The site on this Actinomycetota dephospho-CoA kinase poses a problem of mixed chemistry. One side presents helices whose aromatic and aliphatic side chains lie among charged ones, while the other offers small residues, polar groups and exposed backbone. A binder has to cover the greasy surface without stranding the polar groups beside it.

Target sequence: MIRVGLTGGVASGKSTVSALFAELGAVVVDADLIAREVVARGTPGLADVVSEFGAELLTDEGDLDRPAMGRLVFADPDARKRLEAIIHPLVHRRSAQLEAEAPADAVVVHDIPLLAEGARAGSFDAVVVVDVPQDVQVARMVGDRGWSLADAESRIAAQATREQRRAIATHVIDNTGTLDELRARVAEIHAELAARA

Starting nanobody (VHH) sequence: QVKLQESGGGLVQPGGSLRLSCASSVPLSSLIALGWYRQAPGKQRELVAGINILGAPNYADSVKGRFTISRDDAKNTVFLQMNSLTTEDTAVYYCNARAYFYSLELEYWGQGTQVTVSS

In silico complex, binder last:
Amino acid sequence: MIRVGLTGGVASGKSTVSALFAELGAVVVDADLIAREVVARGTPGLADVVSEFGAELLTDEGDLDRPAMGRLVFADPDARKRLEAIIHPLVHRRSAQLEAEAPADAVVVHDIPLLAEGARAGSFDAVVVVDVPQDVQVARMVGDRGWSLADAESRIAAQATREQRRAIATHVIDNTGTLDELRARVAEIHAELAARA
Amino acid sequence: QVKLQESGGGLVQPGGSLRLSCASSVPLSSLIALGWYRQAPGKQRELVAGINILGAPNYADSVKGRFTISRDDAKNTVFLQMNSLTTEDTAVYYCNARAYFYSLELEYWGQGTQVTVSS
């Protein structure tokens, strides 16, 4: 198998690229989805969180109260470390399970919004970055998603720059063209990666 | 709660300089982005300068070349050096931080510090 990191800035079209890889037979591992799953209601992960921090981190319905979790971990670095020690092994184990369930020759695409901002890029065999100029990001956020200009600029400024994302890339996907052009580029990269799997 | 406390505002003449500071109650390394925003009377709040966790600055066009954002992780403080000030820079300046933890993203604001540029 070949392990691929997929990332991109806000409004780059990363989710479309992820779906196109899946259509070609890649196994997609969604980092945000896994992070929510491992501490969902009824999981051993949530039970461990409650054991460590108390039931005040639960909603009335028994789900993790994510705002309450945020207030705790962002105010207390020790609490953050303790909570991370519970969650990180669970996320890692779930990701490894999904990889182990994949075919031996699979292209496994890890969809990670903050890949460039973290330290994980070196752990992948390839890193695919979905790239668009900042003015295209703004136009999509304001025009297509109804964001104010100020909110769009704020979100873009909070993320890694285009240059920082491109610096970790082994492959760059330009998403300023048509869907057909995007499909063709994704198929080209997928074929290259599948030959290496 | 993450607490952000701004300081360094005040009254300054056109052409003058000020240095704003924002002290964080938590390590800056636990935050994914830091920034300065401003709001003039009757206007919407706007981004002035930001710095991401990788240390890359970003500036509004109106302040490029005059303002410099920086961070000092040892002091848990982000700075805004403001040079060549004009009356258009008069506003309340707010420190902002963003944090991320396993799909949870939160945003924090300081109370603001007034900057007044008048002749």

All structures and outcomes here come from structure prediction, and no binding has been measured. Residues are numbered sequentially along each chain, not by an antibody scheme.

At the start, the binder's CDR3 loop lies against the helices bearing target Asp32, Phe74 and Glu84, while CDR2 meets target Glu117, Gln159 and Gln164. Each round alters the working design, meaning the best one so far, and is judged against it.

## Round 1: R98S, F101A, Y102M

With the CDR3 swaps R98S, F101A and Y102M, the nanobody is predicted to bind far worse. Beforehand, binder Arg98 hydrogen-bonds to target Ser154, Phe101 nestles among target residues including Met69, Val73 and Phe74, and Tyr102 rests on target Ala35 and Ile87. The variant cannot be placed reliably. Losing both rings plausibly costs buried surface, but the swaps cannot be judged separately.

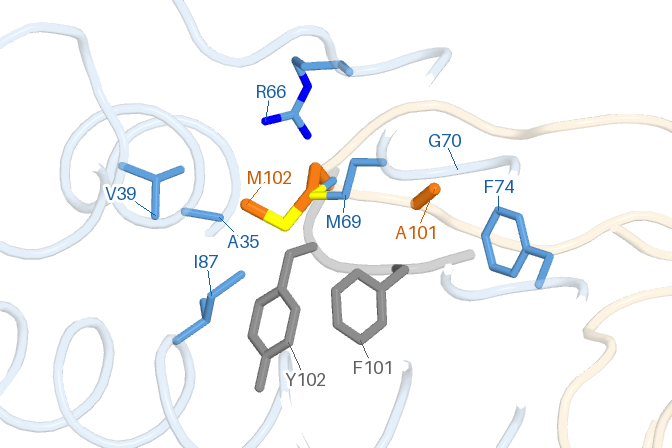
F101A and Y102M laid onto the earlier pose, with old side chains gray, new ones orange and target residues, including Met69, Phe74 and Ile87, blue. These views use one predicted model apiece and draw its polar contacts as dashes; a bond that most other predictions lack is treated as absent in the text.

## Round 2: R98N

R98N alone, in CDR3, is predicted to weaken binding greatly. Asparagine can form hydrogen bonds, but it is shorter than arginine and uncharged, so it may fail to reach target Ser154. No dependable model of the complex is available to confirm this, and the starting design stays.

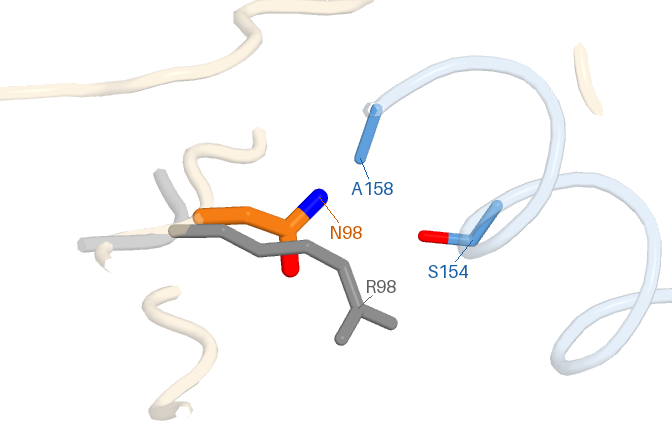
R98N beside target Ser154 and Ala158.

## Round 3: I32L, L106E, E107Q

Combining I32L in CDR1 with L106E and E107Q in CDR3 gives higher predicted affinity. Binder Leu32 grazes target Leu114 and Glu117 as well as Ala158. Binder Glu106 keeps the contact with target Phe74 but leaves Gly70, and Gln107, like the glutamate before it, only skims target Ser154.

Elsewhere, binder Pro27 settles on target Pro77, and binder Arg98 and Glu105 on target Arg155, although binder Tyr100 loses its hydrogen bond to target Asp32. The gain may reflect this broader adjustment and cannot be assigned to one swap. All three enter the working design.

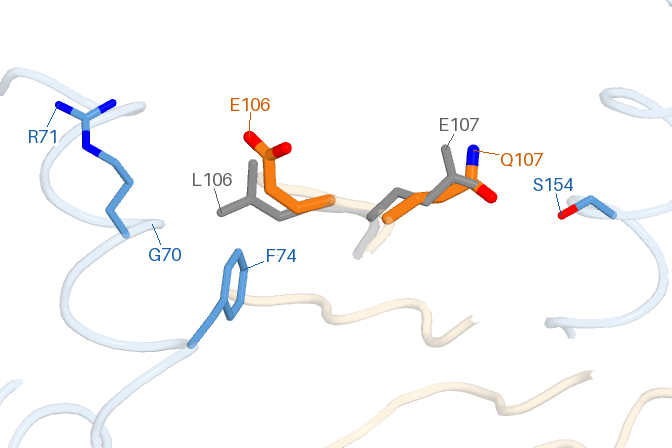
L106E and E107Q with target Gly70, Arg71, Phe74 and Ser154.

## Round 4: A33G, S103G

The variant with A33G in CDR1 and S103G in CDR3 is expected to be a stronger binder. Both positions give up contact: binder residue 33 now only brushes target Ala158, and residue 103 loses its side-chain hydrogen bond to target Asp32. Binder Asn58 also leaves target Ala157.

In return, binder Leu32 meets target Leu114, Tyr37 hydrogen-bonds to the backbone of target Ser154, and Asn52 closes against target Gln159. Glycine's small size and flexibility may let the loops seat better. Both swaps are carried forward.

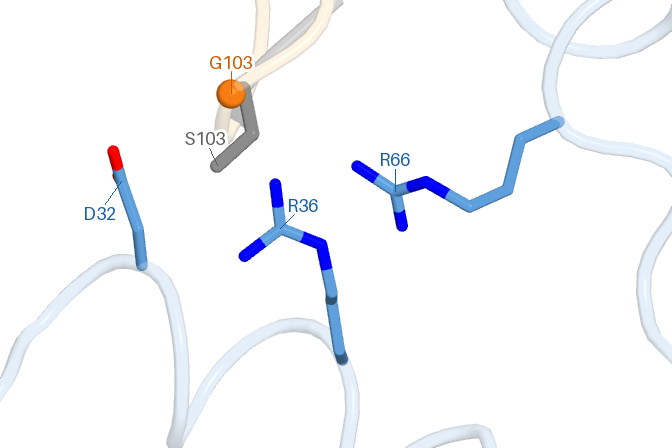
S103G near target Asp32, Arg36 and Arg66.

## Round 5: Y102I

Predicted affinity is lower with Y102I in CDR3. The isoleucine keeps the backbone hydrogen bond to target Arg66 and the contact with Ala35, but trades target Glu84 and Ile87 for Met69. A short, branched side chain apparently cannot span the space that the ring fills, and tyrosine stays.

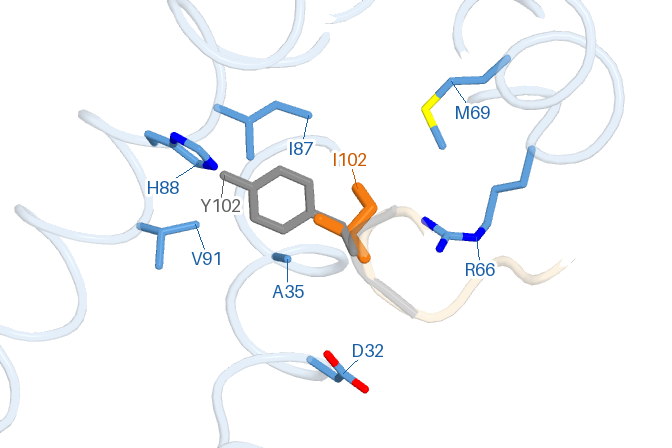
Y102I among target Ala35, Arg66, Met69 and Ile87.

## Round 6: N52R, Y102W

Together, N52R in CDR2 and Y102W in CDR3 are predicted to be very harmful. In the working design, Asn52 hydrogen-bonds to target Gln164 and the backbone of Gln159, while Tyr102 fits against target Ala35, Glu84 and Ile87. Both replacements are larger and could crowd their sites, but the variant has no trustworthy pose to show whether either does.

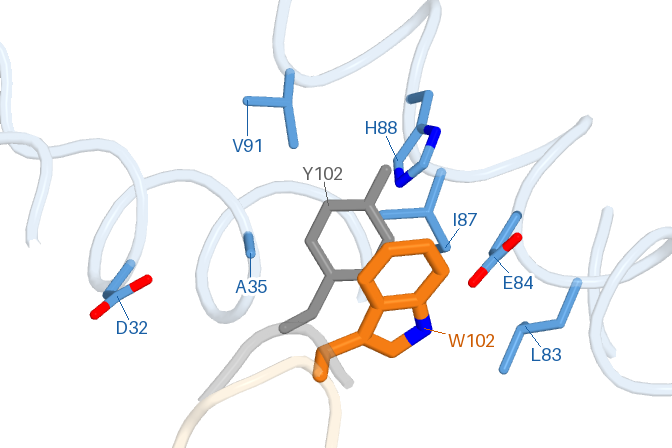
Y102W among target Ala35, Glu84, Ile87 and His88.

## Round 7: L32M, N52H, A99G

L32M, N52H and A99G, one in each CDR, give much lower predicted affinity. Before the swaps, binder Leu32 touches target Leu114 and Ala158, Ala99 lies on target Phe74, and Asn52 makes its hydrogen bonds. The new contacts are too uncertain to read. Replacing binder Asn52 is a suspect shared with round 6, though neither round isolates it.

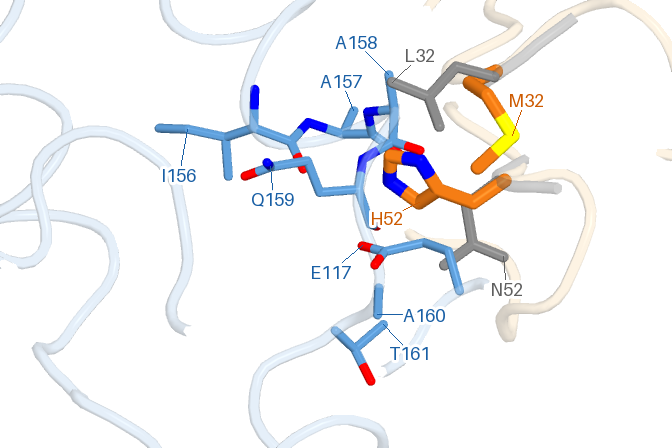
N52H and L32M laid onto the earlier pose, near target Glu117, Ala158 and Gln159.

## Round 8: G33P

G33P in CDR1 is predicted to weaken binding. Proline presses on target Ala158 more fully than glycine does, binder Ile53 gains a backbone hydrogen bond to that residue, and binder Leu54 reaches target Ala160. However, binder Ser30 loses its backbone hydrogen bond to target Arg80, and Leu32 comes away from target Leu114 and Ala158. The rigid ring probably reshapes CDR1 at its neighbours' expense, and glycine stays.

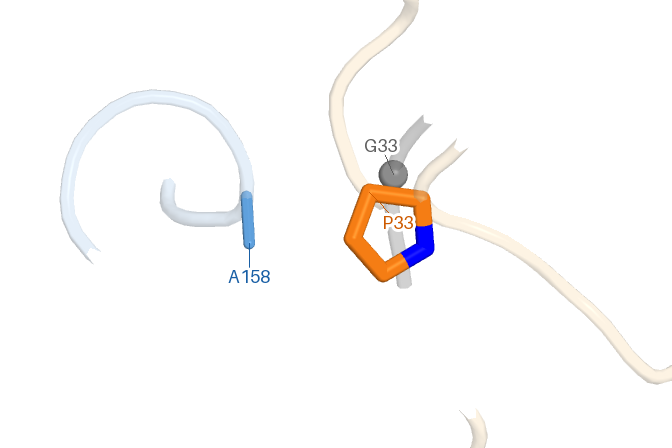
G33P next to target Ala158.

## Round 9: Y100W, F101M, Y102F

With Y100W, F101M and Y102F in CDR3, the design is expected to be a weaker binder. Binder Tyr100, which in the working design again hydrogen-bonds to target Asp32, gives way to a tryptophan that merely leans on it. Binder Met101 loses the ring's contacts with target Met69, Val73 and Leu83, while Phe102 keeps tyrosine's partners and adds target His88. The contacts point to the first two swaps, but neither is tested alone, and none of the three is kept.

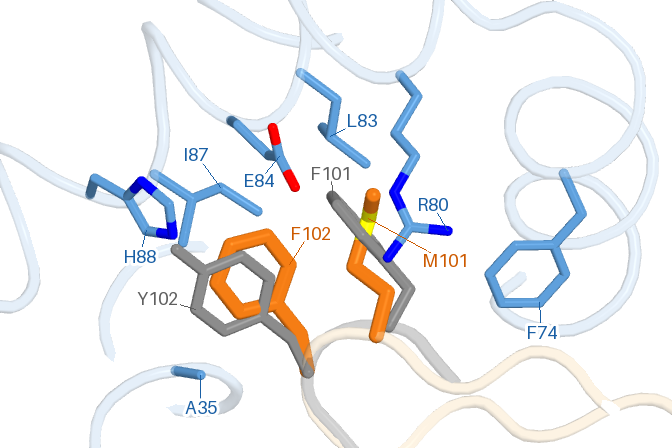
Y102F and F101M with target Phe74, Arg80, Glu84, Ile87 and His88.

## Round 10: L54E, R98K, Y102K

L54E in CDR2, with R98K and Y102K in CDR3, is predicted to weaken binding severely. The working design has Leu54 against target Glu117 and Gln164, and Arg98 along target Ser154, Arg155 and Ala158, despite the like charge. No reliable pose emerges for the variant. Its Glu54 could be repelled by target Glu117, Lys98 lacks arginine's broad, flat end, and Lys102 would put a charge where a ring covers target Ile87. Any of these might contribute.

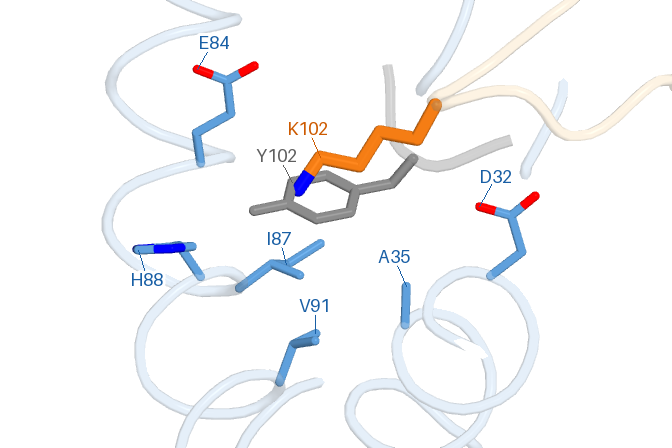
Y102K near target Asp32, Ala35, Glu84 and Ile87.

## Round 11: A56L

A56L in CDR2 is predicted to be harmless, leaving binding about the same. Leucine, like alanine, only grazes target Thr161 and Gln164, as suits a position at the rim. Changes elsewhere may cancel out: binder Trp109 gains target Ala150, for example, while binder Leu32 loses target Leu114. The swap is not adopted.

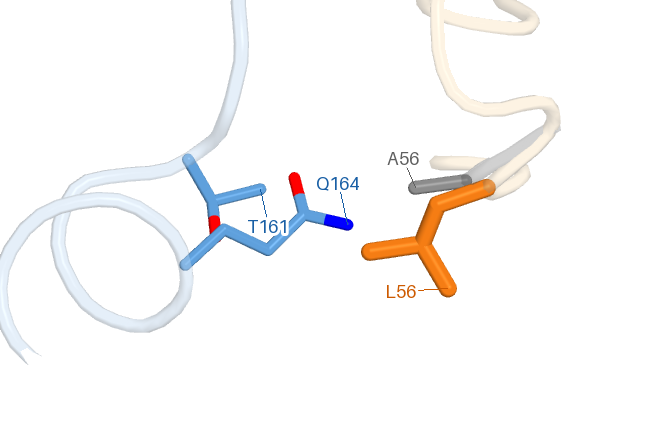
A56L beside target Thr161 and Gln164.

## Round 12: N52T

With only N52T in CDR2, the nanobody is predicted to bind far worse. Threonine makes neither of asparagine's hydrogen bonds, to target Gln164 and the Gln159 backbone, and hardly touches that stretch. Binder Tyr102 also loses target Glu84. Polarity alone seems insufficient here, and the amide's reach and geometry probably matter. That reading also fits rounds 6 and 7.

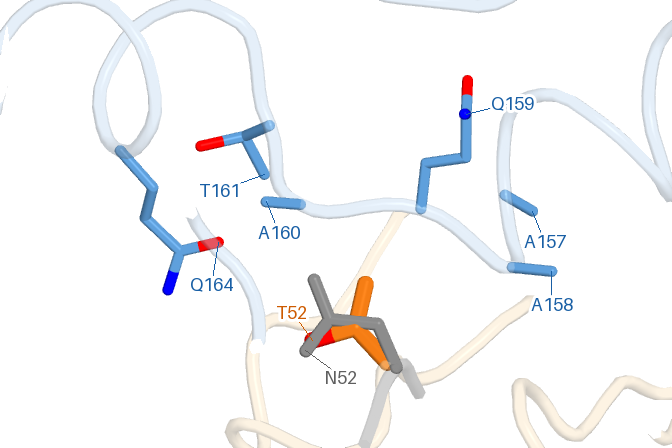
N52T facing target Ala157 through Thr161 and Gln164.

## Round 13: L54F

The CDR2 swap L54F is predicted to be harmful. Phenylalanine keeps leucine's contacts with target Glu117 and Gln164 and adds Ala116 and Ala160, while binder Tyr37 gains target Ala150. Yet binder Asn52 no longer sits snugly against target Gln159. The ring may disturb this sensitive neighbour more than its extra contact repays, and leucine stays.

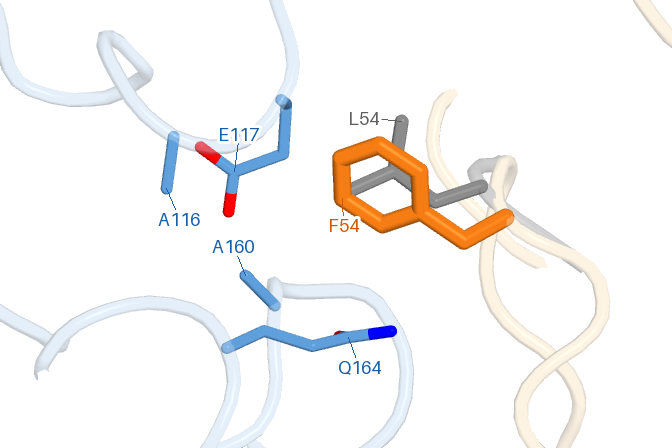
L54F among target Ala116, Glu117, Ala160 and Gln164.

## Round 14: P57L

P57L in CDR2 is predicted to strengthen binding. Neither residue has a lasting contact with the target. Farther away, binder Trp109 gains target Ala150 and binder Leu32 loses target Leu114, but both shifts also occur in round 11 without benefit, so the contacts do not explain the result. Releasing proline's backbone constraint is one possibility. The swap joins the working design.

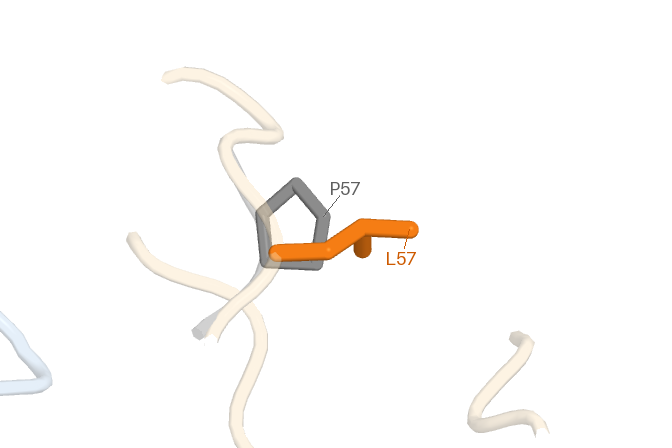
P57L, with no target residue close enough to be drawn.

## Round 15: N96L, E106Q

The CDR3 pair N96L and E106Q lowers predicted affinity. Binder Asn96 hydrogen-bonds to target Ser154, whereas leucine can only rest against it. Binder Gln106 touches target Phe74 just as glutamate does. The lost hydrogen bond is a plausible cause, though the lost charge may matter too. Neither swap is kept.

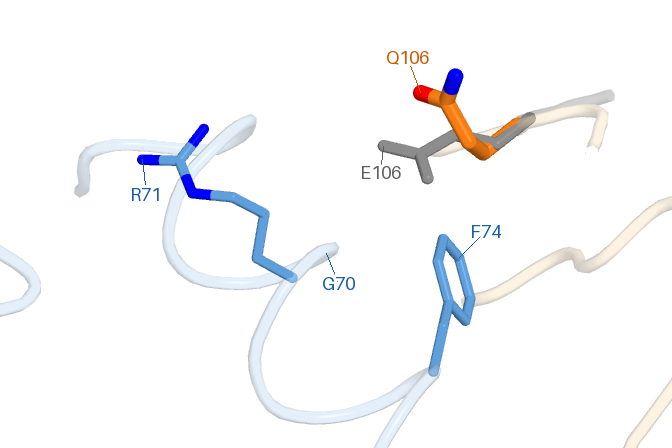
E106Q near target Gly70, Arg71 and Phe74.

## What the target asks of a binder

The best design overall comes from round 14. It carries I32L, A33G, P57L, S103G, L106E and E107Q, and is predicted to bind far better than the start, with a confidently modelled interface.

Final sequence: QVKLQESGGGLVQPGGSLRLSCASSVPLSSLLGLGWYRQAPGKQRELVAGINILGALNYADSVKGRFTISRDDAKNTVFLQMNSLTTEDTAVYYCNARAYFYGLEEQYWGQGTQVTVSS

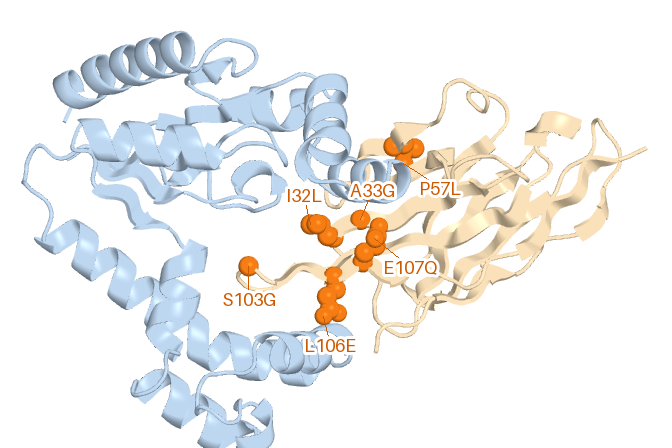
The whole final complex, with the target pale blue, the binder pale orange and side chains that differ from the start as orange spheres.

The predictions favor an aromatic core in CDR3. Binder Tyr100 hydrogen-bonds to target Asp32, Phe101 fills the patch around target Met69, Val73, Phe74 and Leu83, and Tyr102 spans target Ala35, Glu84 and Ile87. Every variant altering this trio is predicted to bind worse, although only Tyr102 is changed alone.

On the polar side, they favor side chains of the right reach: binder Asn52 for target Gln159 and Gln164, Arg98 for the surface around target Ser154 and, less certainly, Asn96 for that same serine. At binder position 54, leucine is preferred to a larger ring.

Around these anchors, the predictions favor leucine at binder position 57, glycines at 33 and 103 as a pair, and Leu32, Glu106 and Gln107 as a group. They argue against proline at 33, shortening Arg98, replacing Asn52 or removing the ring at 102, and against adding local contact at the cost of a neighbouring anchor's fit.